# Mutants of a minibinder against the FAS1 domain of fasciclin-like arabinogalactan protein 6

The target is the FAS1 domain of *Arabidopsis thaliana* fasciclin-like arabinogalactan protein 6.

Target sequence: PINLTAILEAGHQFTTLIQLLNTTQVGFQVSVQLNSSDQGMTIFAPTDNAFNKLKPGTLNSLTYQQQIQLMLYHIIPKYYSLSDLLLASNPVRTQATGQDGGVFGLNFTGQAQSNQVNVSTGVVETRINNALRQQFPLAVYVVDSVL

Starting binder sequence: RSERELRRAIRLAIRLFRRIRRRARRLYRRTRSPEDKRVYRRVLRAVDRFERSDRSERDAKRAIDELQELIKKHPRAMLNVAFLVIHLLLLFED

In silico complex, binder last:
């Protein structure tokens, strides 16, 4: 079975993300969903540097439910390769989307010839630096900003 | 910390507060709950106070604190607003 934590550990720069996925139990939800879903998943993994750009104490000021929402916002419940993201209809919904459309999707832009893709929340825009995995049913893309 | 970074954070906060206002207005129109309507009215008033202020970091933090208190007291009603407040907190928390 696919082990998201092992993928992130092999990347060596995702200690904060791993901790948050564990404390929110979103990592467990991903594992369950990967084993039961035929659509796959796409995950944006902020680096430790991305979290270090936040002011100290920022994550602790979030309620537990807000931490869950933040983690779910980095997860799309469908497998997308980089080229798929360039062809996607913006905005793309994440796991954080509420029933009444209360959560923003992610906007993807870029140039197919360079295979460069930017992801935007409407507040933050960052480049997808590389992929830890890009093989169905799981894509894991590295970002240097918290979305 | 830097003046440049603070001005950028305030510009982003202004955009986020506008999105919160649009979202709260939509939620206000859609809900049948008088209790939820009162919550959304308070959201709108908090945003309006910031918009009519000097729009300083202090003014933004005061609005964020009020929104965060509403989230803690009314988590289901505020679910769809709480996400936007995450990004406000990411801008200004120390």
């Amino acid at each position: 079975p696919i082990n998201l934590t092992a993928i992130l550990e092999a990347g060596h720069q995702f200690t904060t993300l791993i901790q948050l996925l564990n404390t929110t139990q979103v990592g467990f939800q991903v594992s369950v969903q990967l084993n039961s879903s035929d659509q796959g998943m796409t995950i944006f993994a902020p680096t430790d540097n991305a979290f270090n750009k936040l002011k100290p104490g920022t994550l602790n000021s979030l309620t537990y439910q807000q931490q869950i929402q933040l983690m779910l916002y980095h997860i799309i419940p469908k497998y997308y390769s980089l080229s798929d993201l360039l062809l996607a209809s913006n905005p793309v919904r994440t796991q954080a989307t509420g029933q009444d459309g209360g959560v923003f999707g992610l906007n993807f832009t870029g140039q197919a010839q360079s295979n460069q893709v930017n992801v935007s929340t409407g507040v933050v825009e960052t480049r997808i630096n590389n992929a830890l995995r890009q093989q169905f049913p799981l894509a894991v893309y590295v970002v240097d900003s918290v979305l | 910390r830097s003046e440049r970074e603070l001005r950028r954070a305030i510009r982003l906060a202004i955009r986020l507060f506008r999105r919160i206002r649009r979202r709260a207005r939509r939620l206000y129109r859609r809900t049948r709950s008088p209790e939820d309507k009162r919550v959304y009215r308070r959201v709108l008033r908090a945003v309006d106070r910031f918009e009519r202020s000097d729009r300083s970091e202090r003014d933004a933090k005061r609005a964020i604190d009020e929104l965060q208190e509403l989230i803690k007291k009314h988590p289901r009603a505020m679910l769809n607003v709480a996400f936007l407040v995450i990004h406000l907190l990411l801008l200004f928390e120390d």

All structures and binding outcomes are computational predictions, and none has been measured.

## 1. F83I and L90M

In binder helix 4, F83 rests against target Y73 and F104, and L90 against target L54. Compared with the start, the mutant is predicted to bind better, and it becomes the running best.

I83 keeps both aromatic partners and adds target Q69, while M90 stays on L54. Elsewhere, binder R23, I71 and L79 gain contacts, and L12 and A82 lose theirs. The smaller isoleucine may let the helix settle differently, although neither mutation is tested alone.

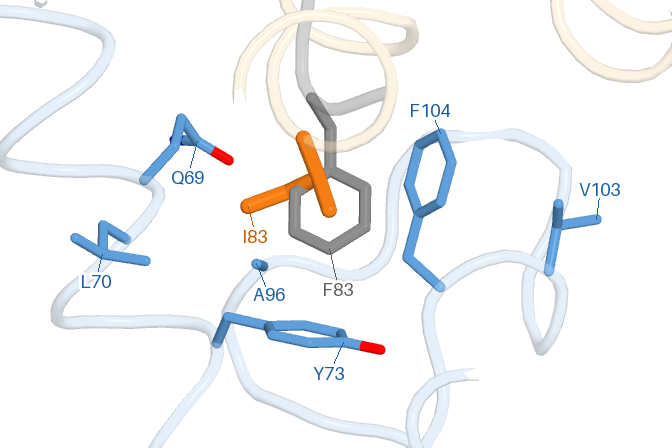
F83I near target Q69, Y73 and F104, with the old side chain gray, the new one orange and target residues blue. Dashes in these pictures mark polar contacts in a single prediction; the description keeps to bonds found in a majority of the models.

## 2. L89K and D94E

Binder L89 in helix 4 grazes target T58, S61, L62 and Q66, and the terminal D94 brushes target K55 and P56. With these mutations, predicted affinity stays about where it was, and neither is kept.

K89 hydrogen-bonds to S61 and E94 meets target G57 and T58, while binder R23 loses target V103. The new contacts may merely replace interactions with water.

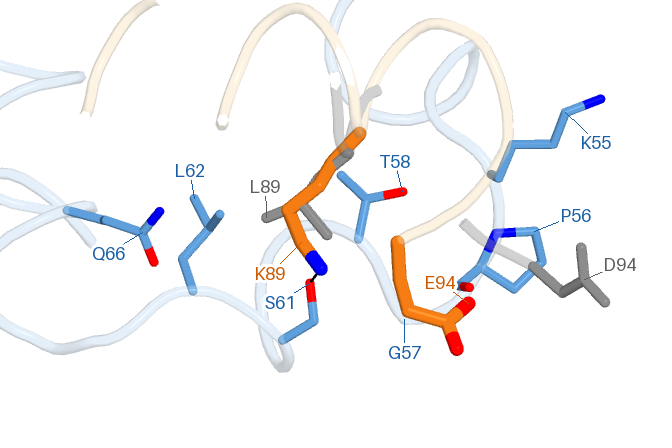
L89K and D94E beside target G57, T58, S61 and L62.

## 3. Q68N and I83K

Binder Q68 in helix 3 hydrogen-bonds to target Q66 and the S61 backbone, while I83 sits against target Q69, Y73 and F104. Here the pair sharply lowers predicted binding and is dropped.

No reliable bound arrangement emerges. Asparagine may be too short for the hydrogen bonds, and lysine would probably bury a charge in a largely nonpolar site.

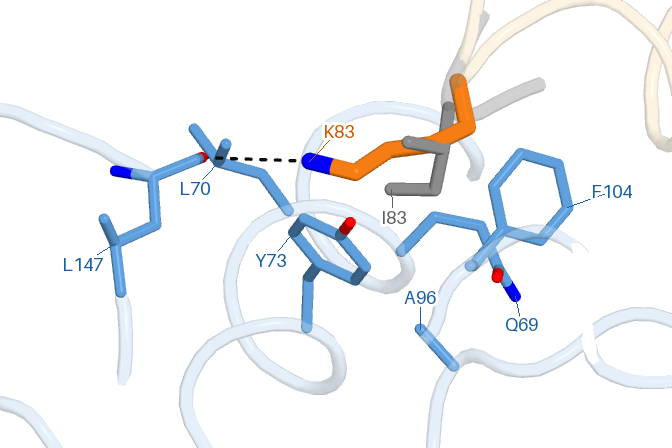
I83K among target Q69, Y73 and F104.

## 4. N80T and L84F

In binder helix 4, N80 lightly touches target G98, Q99 and F104, and L84 leans on F104. The mutant is predicted to be worse than the running best and is set aside.

T80 contacts target D100, and F84 spans target V103 and F104. The ring may crowd this loop, or threonine may suit it less well than asparagine.

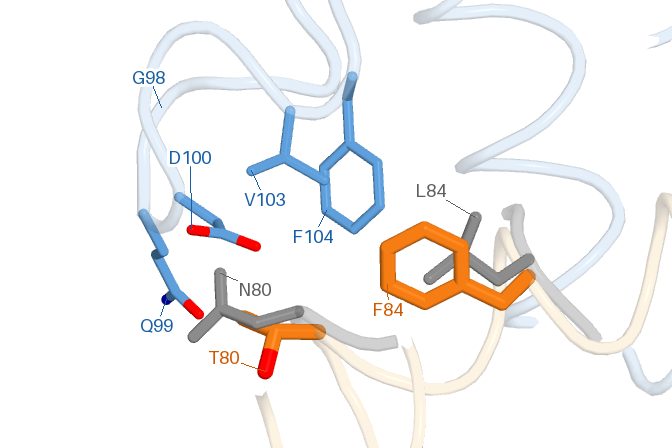
N80T and L84F near target D100, V103 and F104.

## 5. L89M

Binder L89 skims the target surface around S61 and L62. With L89M, modelled affinity is essentially unchanged, so leucine stays.

Methionine packs against both residues. As with lysine, closer contact brings no evident gain, suggesting that this position contributes little.

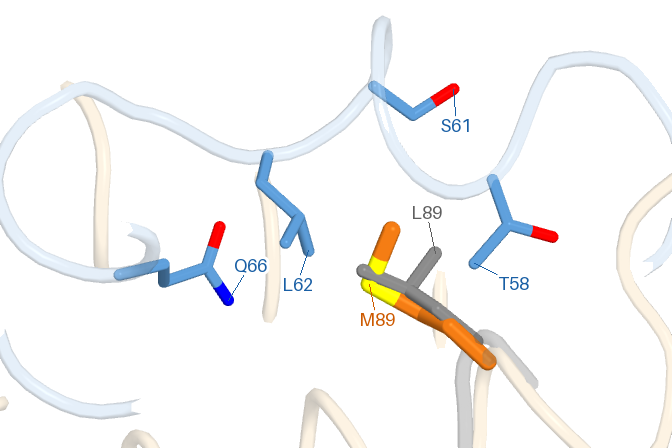
L89M beside target T58, S61, L62 and Q66.

## 6. Q68V

Binder Q68 links helix 3 to target S61 and Q66 through hydrogen bonds. Here Q68V greatly lowers predicted binding and is discarded.

The binder can no longer be placed with confidence. Valine's side chain cannot form these bonds, and the effect of this lone mutation suggests that they anchor the interface.

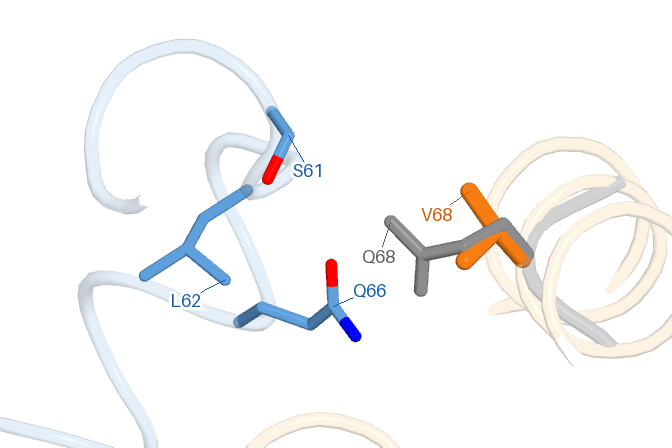
Q68V, overlaid on the earlier design's pose, near target S61, L62 and Q66.

## 7. I71A and L84N

Binder I71 in helix 3 contacts target Q66, and L84 contacts target F104. Against the running best, this mutant is predicted to be far better, and both mutations carry forward.

Both new side chains make only glancing contact, but binder L12 regains target V123 and binder A82 settles against target Q69. Trimming hydrophobic bulk may let the helices seat better. This would also fit the L84F mutant, though the gain cannot be assigned to either mutation alone.

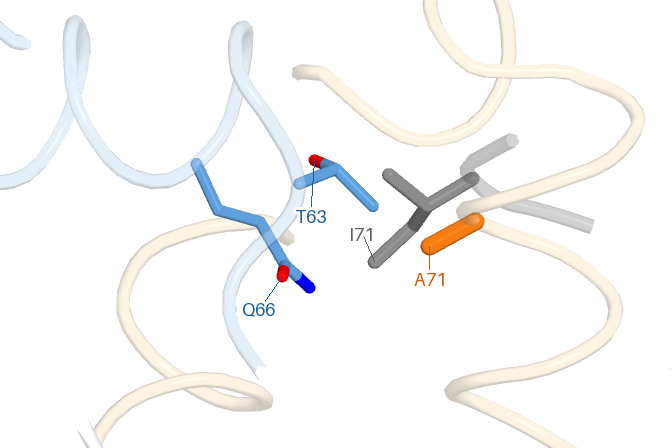
I71A near target T63 and Q66.

## 8. R23K and Q68F

Binder R23 in helix 1 hydrogen-bonds to the target V103 backbone and lies against F104, while Q68 still bonds to target S61 and Q66. With these mutations, predicted affinity falls steeply, and the running best stands.

The modelled complex is too uncertain to interpret. Losing glutamine is a likely cause, given Q68V, although the shorter lysine may contribute.

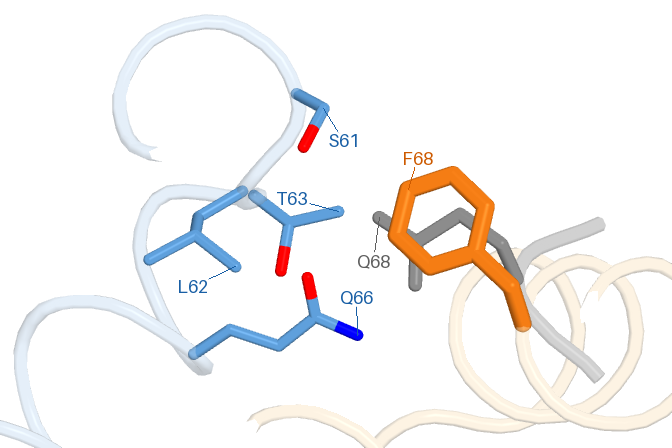
Q68F beside target S61, L62, T63 and Q66.

## 9. R15E and L16W

In binder helix 1, R15 donates a hydrogen bond to the target G122 backbone, and L16 touches target V123. Here the pair lowers predicted binding and is not retained.

Both new residues contact V123, but the hydrogen bond disappears, as expected when a carboxylate replaces a donor. That loss or tryptophan's bulk could explain the decline.

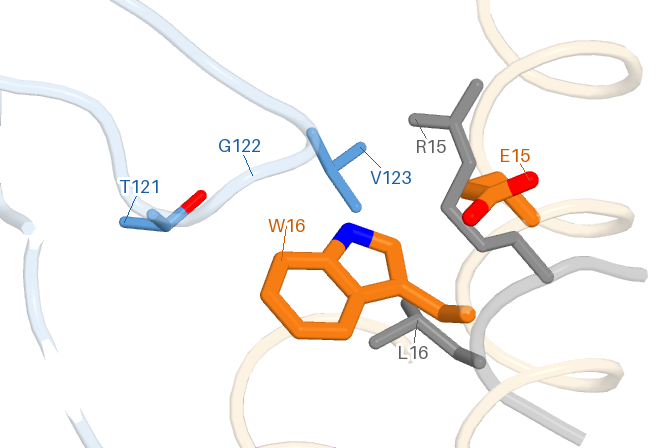
R15E and L16W along target T121, G122 and V123.

## 10. N80L and I86N

Binder N80 now contacts target G98 and Q99, bonding to the latter's backbone. Further along helix 4, I86 nestles among target L62, Q66 and L70. The mutant is predicted to be far worse than the running best and is dropped.

No dependable binding mode is found. Leucine's side chain cannot supply the hydrogen bond, and asparagine puts a polar group against the target's leucines, so either could be responsible.

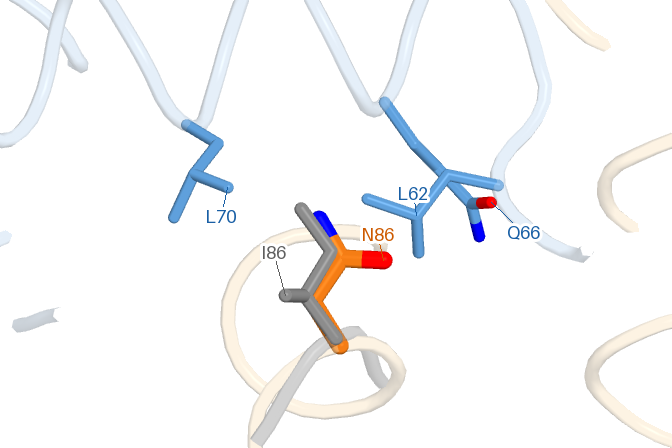
I86N, overlaid on the earlier design's pose, among target L62, Q66 and L70.

## 11. L27A

Binder L27 in helix 1 only brushes target D100. With L27A, predicted affinity rises, giving a new running best.

A27 remains marginal, but binder D36 and the A77 backbone gain hydrogen bonds to target Q99, and binder L79 reaches target G98. The smaller side chain probably gives this loop room to approach.

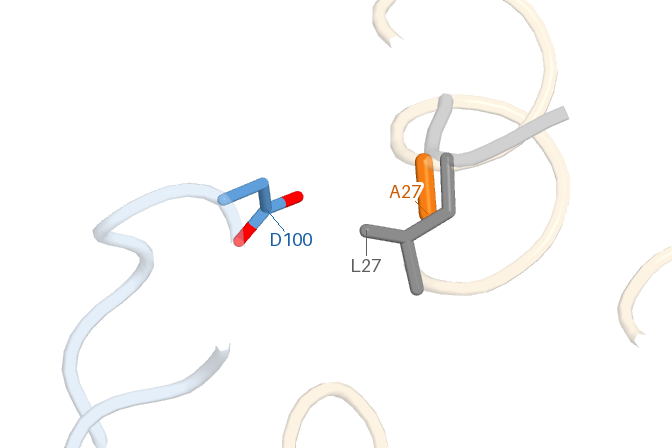
L27A near target D100.

## 12. K72S and R76T

Binder K72 in helix 3 grazes target T63, and R76 in helix 4 grazes target Q99. Here the pair keeps predicted binding roughly steady and is not adopted.

T76 packs against Q99 and binder Y40 hydrogen-bonds to it, while the bonds from binder D36 and A77 vanish. These exchanges may cancel.

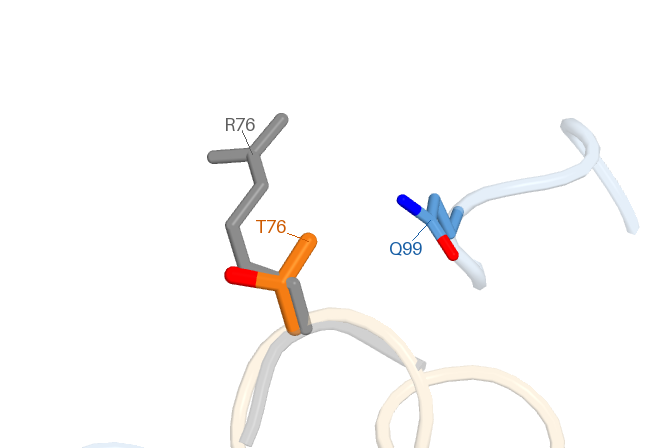
R76T beside target Q99.

## 13. D54P and A60V

Neither binder D54, in a loop, nor A60, in helix 3, contacts the target consistently. The mutant is predicted to be about equivalent to the running best, which stays in place.

The replacements also make no lasting contact, which probably explains their neutrality.

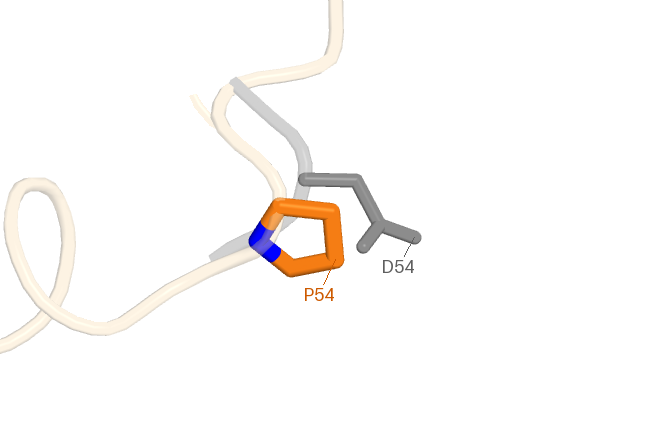
D54P, with no target residue close enough to draw.

## 14. D36N and M90F

Binder D36 in helix 2 hydrogen-bonds to target Q99, and M90 lies against target L54, L70 and V146. With these mutations, computed affinity hardly moves, and neither is kept.

N36 preserves the bond, while F90 retains the same partners and adds target T58. The bond apparently needs no charge, and the hydrophobic patch seems to accept either side chain.

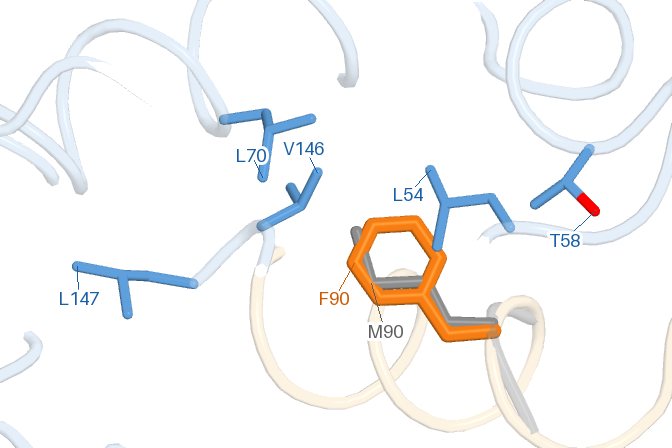
M90F among target L54, T58, L70 and V146.

## 15. I86A

Binder I86 occupies the space between target L62, Q66 and L70. Here I86A lowers predicted binding, so isoleucine stays.

A86 only skims L62. Binder H87 gains a hydrogen bond to the target L147 backbone and binder L89 meets L62, while binder D36 loses its bond to target Q99. The added contacts apparently cannot replace the missing hydrophobic packing.

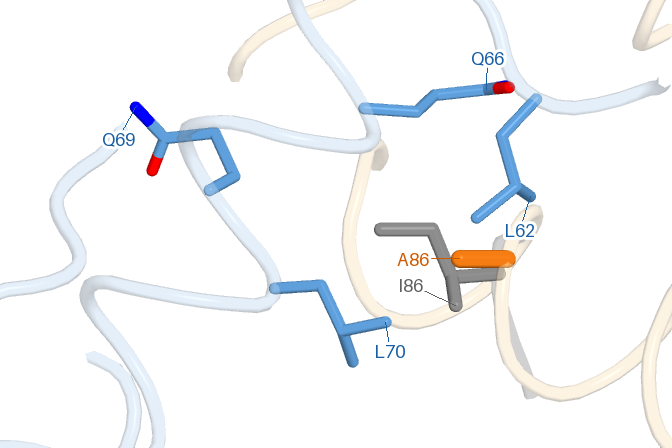
I86A near target L62, Q66, Q69 and L70.

## Overall best design

The best design is mutant 11, which carries L27A, I71A, F83I, L84N and L90M. It is predicted to bind far better than the start, with a confidently modelled interface.

Final binder sequence: RSERELRRAIRLAIRLFRRIRRRARRAYRRTRSPEDKRVYRRVLRAVDRFERSDRSERDAKRAIDELQELAKKHPRAMLNVAINVIHLLMLFED

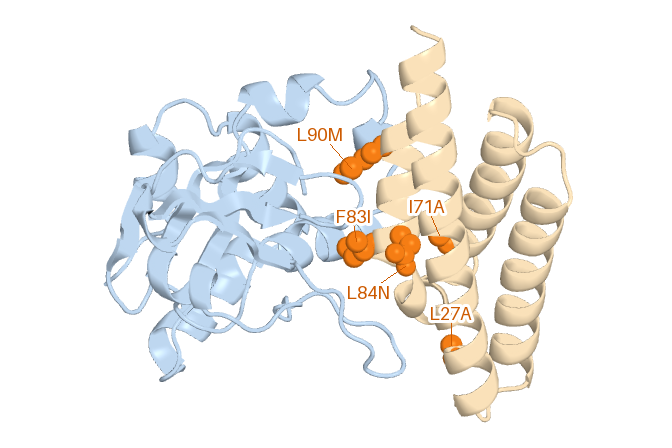
The final complex, with the target pale blue, the binder pale orange and side chains that differ from the start as orange spheres.

## What the target wants from a binder

The predictions favor a hydrophobic face on binder helix 4. I83 lies against target Y73, A96 and F104, I86 against target L62 and L70, and methionine or phenylalanine at 90 against target L54, L70 and V146.

Around this face they favor hydrogen bonds, most clearly from binder Q68 to target S61 and Q66. Binder R15, R19 and R23 reach the target backbone at G122, T121 and V103, respectively, and binder D36 and N80 engage the target's Q99 loop, although their individual contributions are not isolated.

The predictions also favor alanine at binder position 27 and, as a pair, alanine at 71 with asparagine at 84. They argue against replacing Q68 or shrinking I86. Less certainly, since the evidence comes from paired mutations, they disfavor charge at 83, polarity at 86, extra bulk at 16 or 84, and replacing R15 or N80.